Antibody Fv mutations against a heavy-metal-associated domain

The target is a heavy-metal-associated domain-containing protein from a Chloroflexota bacterium, possibly one domain of it: MDRIELPVGGVTCGGCAGRVSKALLAVPGVTTALVNDDRSQVTIEGAALERHVLVSAIQDAGYQVLAPTMIALGADDGASCCGGSSEGCC

The starting Fv, numbered sequentially along each chain: VH: QVQLQESGGGLVQPRGSLKLSCAASGFTFSGYNMNWVRQAPGKGLEWVARIYRKKFNSATYYADSVRDRFTISRDDSQSMLYLQMNNLKTEDTGIYYCVRDNFLIDDDYWGQGTTLTVSS VL: DIQLTQSPSSLAVSAGEKVTMNCKSSQNLLVEDLGQARLAWYRQKPGQSPKLLIYWDTERASGVPDRFTGSGSGTDFTLTISSVQAEDLAVYYCKQFSNGHTFGGGTKLEIK

All structures and binding changes here are a computer model's predictions, not observations.

1. Q: What does heavy-chain F103M in CDR-H3 do? A: It ranks about level with the starting design, which remains the current lead. F103 rests against target A23, D60 and A61, whereas methionine makes no lasting contact. Light-chain L34 picks up target S21, which may offset the loss.

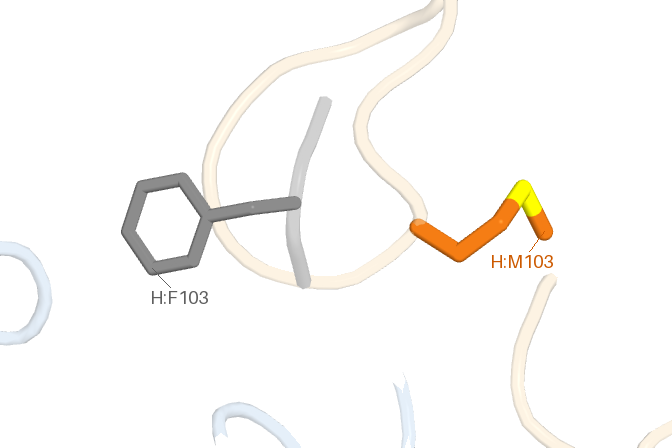
Heavy-chain F103M, with the old binder overlaid on the new pose and no target residue near enough to draw; close-ups show old side chains gray, new ones orange and target residues blue. In every panel, a dashed line is a polar contact in that particular model; the text counts only contacts that most of the models share.

2. Q: How does light-chain D33L in CDR-L1 fare? A: The calculation strongly disfavors it. D33 lies against target L34, on a strand. Leucine might seem a natural partner for another leucine, but the variant cannot be placed reliably, so hydrophobicity alone appears insufficient.

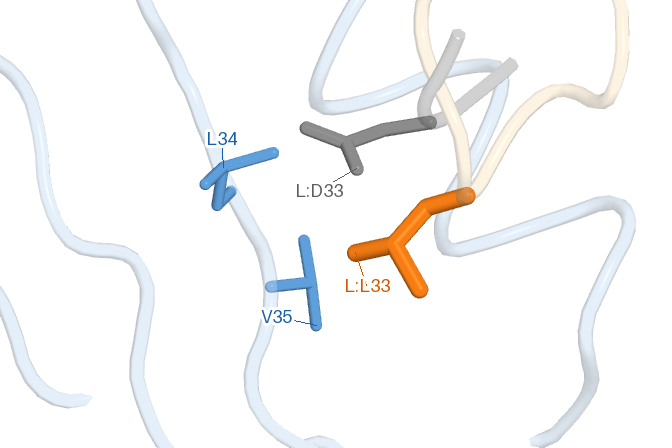
Light-chain D33L beside target L34 and V35.

3. Q: What about light-chain W56D in CDR-L2? A: It scores far below the current lead. The tryptophan lies against target K22, on a helix. Aspartate could in principle pair with lysine, but it gives up the broad ring, and no dependable pose emerges.

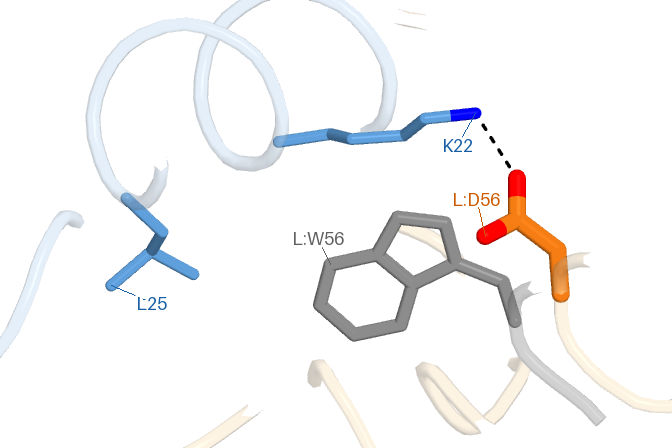
Light-chain W56D with target K22 and L25.

4. Q: What follows from light-chain R38S in CDR-L1? A: The mutation is expected to hurt. R38 only grazes target L25, and the serine variant's placement is uncertain. So slight a contact does not explain the loss.

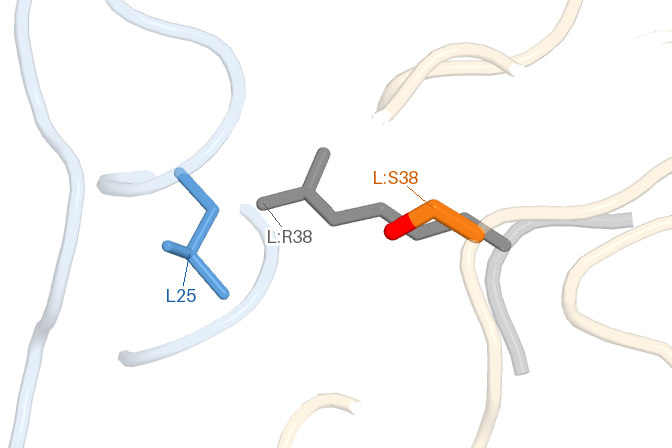
Light-chain R38S near target L25.

5. Q: How does light-chain W56V compare? A: It ranks far worse, and its pose is unresolved. With both a small acid and a small hydrophobe disfavored, the likely need is a large flat face, which suits the long chain and positive charge of target K22.

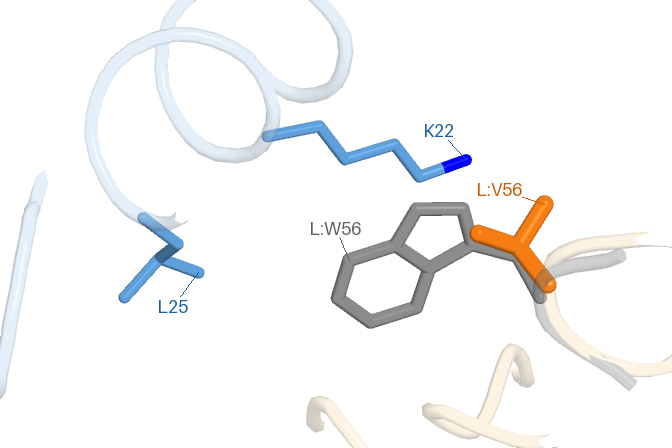
Light-chain W56V, overlaid on the earlier pose, with target K22 and L25.

6. Q: What happens with heavy-chain Y52S in CDR-H2? A: It is computed to be unfavorable. Y52 sits against target P28, in a loop, and aromatic rings pair well with proline. Serine offers little comparable surface, and the model finds no trustworthy pose.

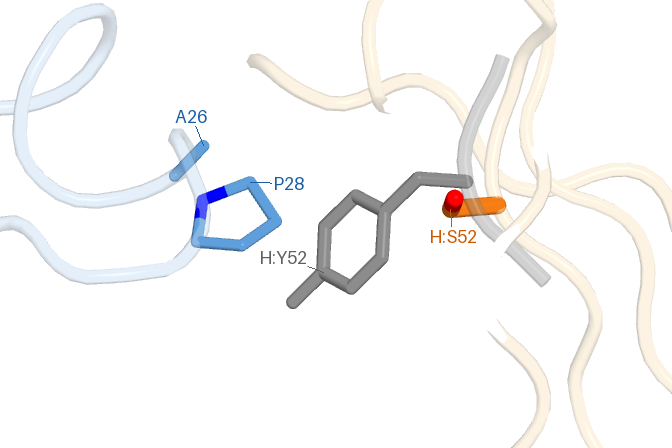
Heavy-chain Y52S near target A26 and P28.

7. Q: Where does light-chain L34F in CDR-L1 rank? A: Far below the current lead. The leucine nestles against G18 and K22 on the target helix. The variant's arrangement is uncertain, but a larger, stiffer ring may not fit so close to the backbone.

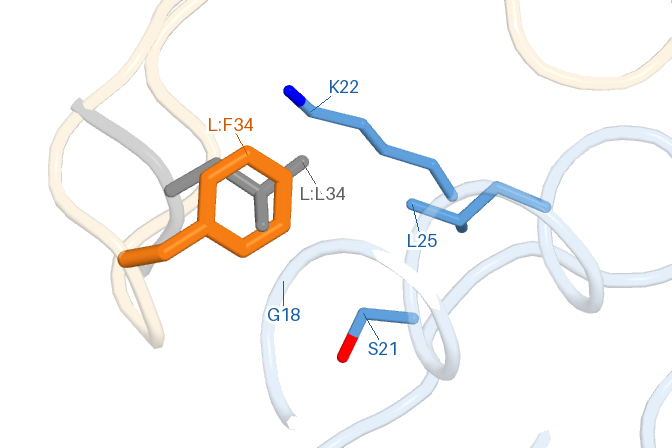
Light-chain L34F with target G18, S21, K22 and L25.

8. Q: And light-chain R38G? A: It is computed to be strongly unfavorable, with no reliable pose. Again, the faint contact with target L25 cannot account for this. Arginine may support the antibody's own loops, a role that serine fills poorly and flexible glycine worse still.

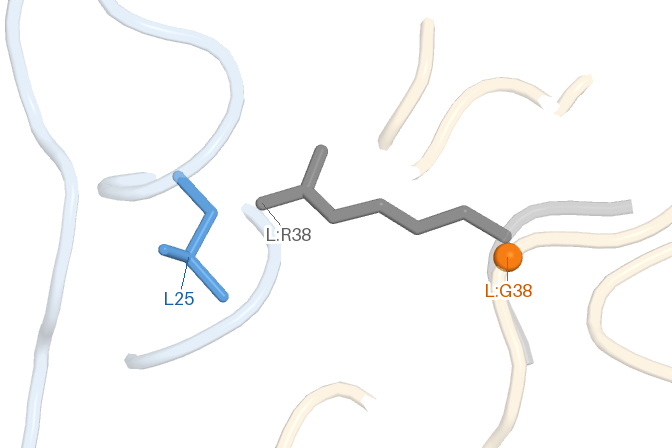
Light-chain R38G near target L25.

9. Q: What is the effect of heavy-chain K55F in CDR-H2? A: It is expected to hurt considerably. K55 forms a salt bridge with target D60, as does heavy-chain R53. Phenylalanine cannot pair with that charge, a plausible reason for the drop, though the variant's pose is in doubt.

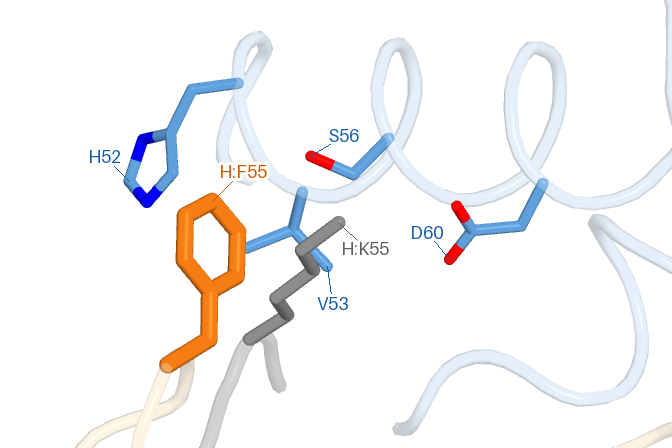
Heavy-chain K55F, overlaid on the earlier pose, with target H52, V53, S56 and D60.

10. Q: How does heavy-chain Y52V do? A: It scores below the current lead and cannot be positioned with confidence. Valine is nonpolar, but probably too short to cover target P28 as tyrosine does.

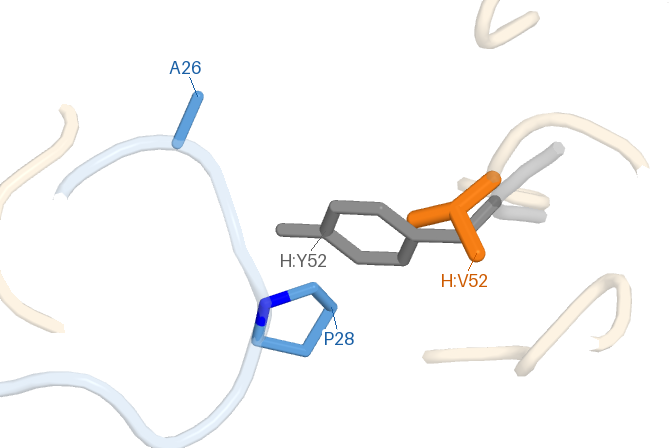
Heavy-chain Y52V near target A26 and P28.

11. Q: What of heavy-chain Y52A? A: The calculation disfavors it, again leaving the pose unsettled. Serine, valine and alanine all lose ground, suggesting that the contact with target P28 depends on ring size or shape more than polarity.

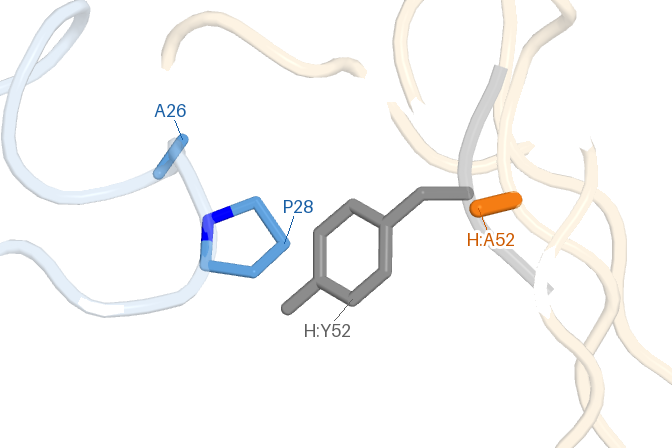
Heavy-chain Y52A near target A26 and P28.

12. Q: What does light-chain E59F in CDR-L2 do? A: It ranks much worse. E59 makes a salt bridge with target K22, which light-chain Q36 also hydrogen-bonds. Phenylalanine removes the charge partner, and no convincing pose is found.

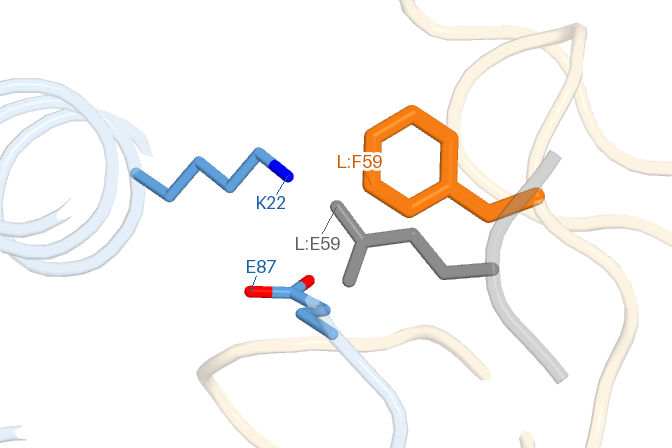
Light-chain E59F with target K22 and E87.

13. Q: How is heavy-chain F56V in CDR-H2 rated? A: It is computed to be unfavorable. F56 spans a nonpolar patch of target V27, P28, V53 and A57, between a loop and a helix. Valine probably cannot reach across it, although the variant's placement is unclear.

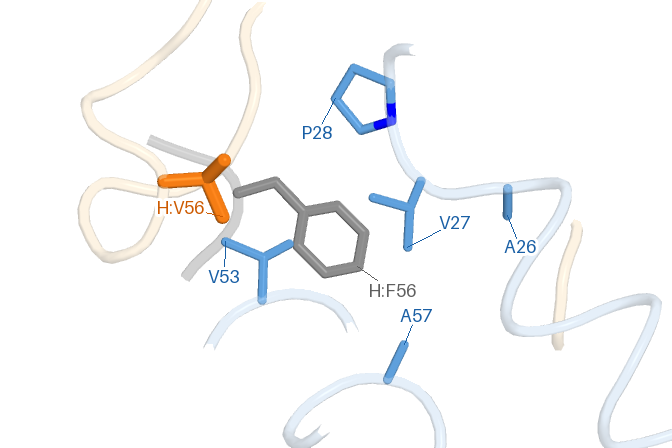
Heavy-chain F56V, overlaid on the earlier pose, with target A26, V27, P28, V53 and A57.

14. Q: What comes of light-chain E59G? A: It scores below the current lead, without a firm pose. Both replacements forfeit the salt bridge to target K22, the likely shared cost. Phenylalanine's larger penalty may reflect added crowding.

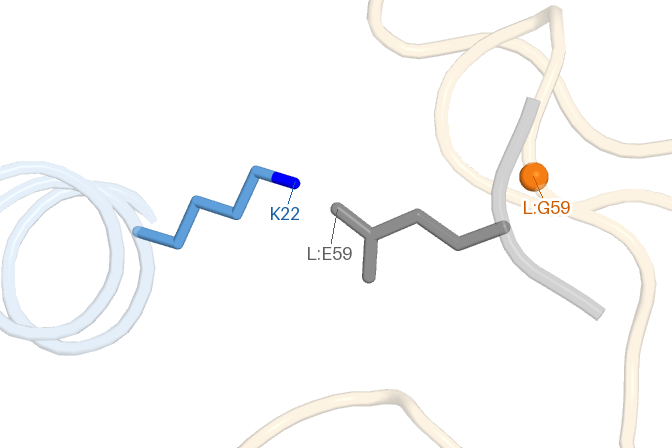
Light-chain E59G near target K22.

15. Q: How does light-chain D33Y compare? A: The calculation strongly favors it, and it becomes the current lead. Aspartate touches only target L34, while tyrosine lies along T32, A33 and L34 and hydrogen-bonds to the A33 backbone. Light-chain L34 also gains target S21. The strand seems to reward a long, flat side chain with a polar tip, features leucine lacks.

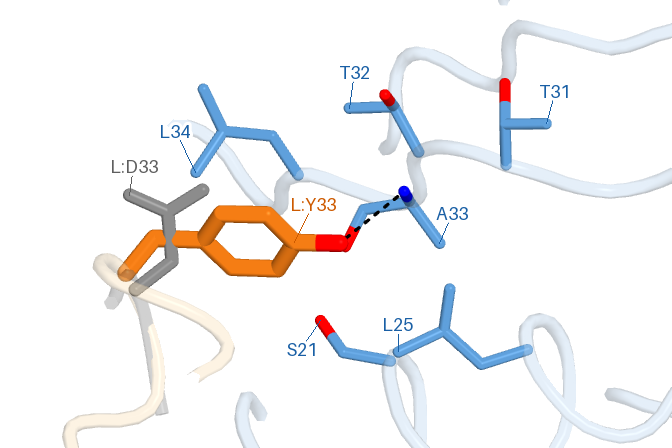
Light-chain D33Y with target S21, L25, T31, T32, A33 and L34.

16. Q: What does heavy-chain F56W do alongside light-chain D33Y? A: It ranks better and is carried forward as the current lead. Tryptophan keeps phenylalanine's contacts with target V27, P28, V53 and A57, reaches A26, and hydrogen-bonds to S56. Heavy-chain F103 also gains contact with target A23 and A26. Together with the valine result, this suggests the patch prefers a broad ring, with a hydrogen-bond donor as a possible bonus.

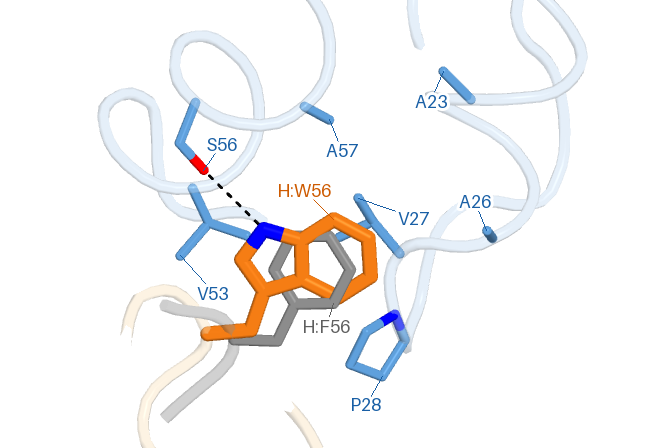
Heavy-chain F56W with target A23, A26, V27, P28, V53, S56 and A57.

17. Q: What about heavy-chain I105L in CDR-H3? A: It scores about the same, so the current lead stands. Neither side chain holds a persistent target contact. Heavy-chain D106 gains a salt bridge with target R19 while heavy-chain L104 loses target A61, changes that may cancel.

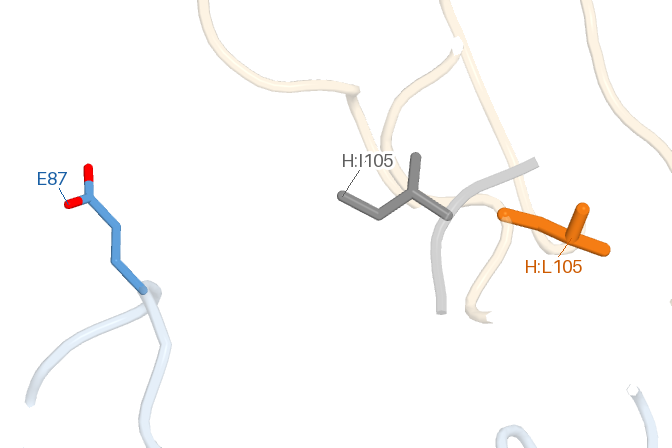
Heavy-chain I105L near target E87.

18. Q: How does heavy-chain N57H in CDR-H2 fare? A: It is computed to be roughly neutral and is not kept. Both residues hydrogen-bond to target E50, in a loop. Histidine also leans against E50, but the extra contact brings no clear predicted benefit.

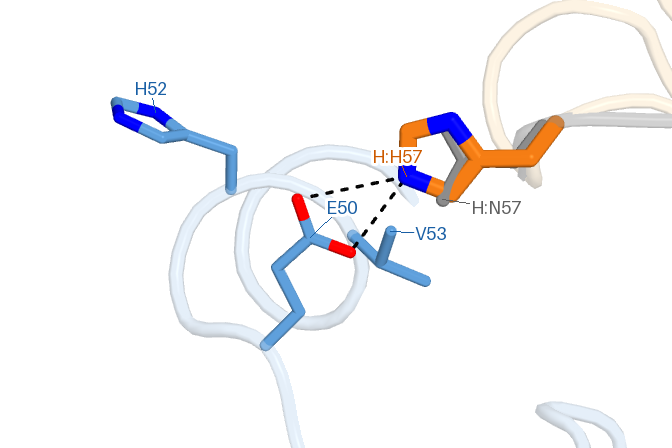
Heavy-chain N57H with target E50, H52 and V53.

The best design overall combines light-chain D33Y and heavy-chain F56W, ranks far above the start, and has a confidently modelled interface: VH: QVQLQESGGGLVQPRGSLKLSCAASGFTFSGYNMNWVRQAPGKGLEWVARIYRKKWNSATYYADSVRDRFTISRDDSQSMLYLQMNNLKTEDTGIYYCVRDNFLIDDDYWGQGTTLTVSS VL: DIQLTQSPSSLAVSAGEKVTMNCKSSQNLLVEYLGQARLAWYRQKPGQSPKLLIYWDTERASGVPDRFTGSGSGTDFTLTISSVQAEDLAVYYCKQFSNGHTFGGGTKLEIK

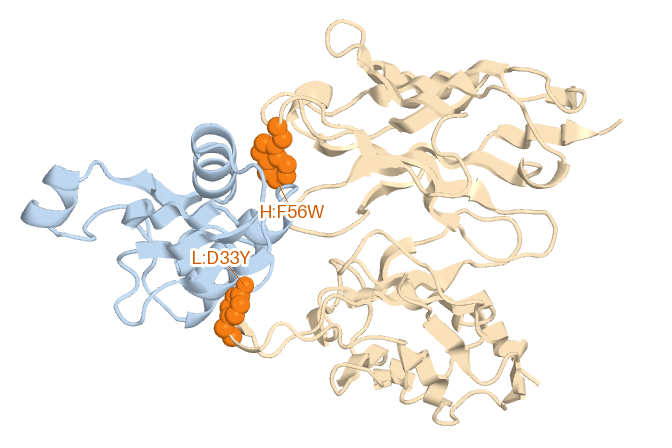
The final complex, with the target pale blue, the binder pale orange and the mutated side chains as orange spheres.

For this target, the predictions favor aromatic rings at four sites: light-chain Y33 along the T32–L34 strand, light-chain W56 against K22, heavy-chain Y52 on P28, and heavy-chain W56 across the patch from A26 to A57. The rings that improve the ranking each add both surface and a hydrogen bond.

They also favor keeping charge partners: light-chain E59 for target K22 and heavy-chain K55 for target D60. Heavy-chain R53 and Y61 and light-chain Q36 make contacts too, but are untested. Heavy-chain position 57 accepts either of two hydrogen-bond donors for target E50, and positions 103 and 105 tolerate the nonpolar swaps tried.

The calculations argue against shrinking those four rings, removing the salt bridges, putting leucine at light-chain 33, enlarging light-chain L34 to phenylalanine, or trimming light-chain R38, however little it touches the target.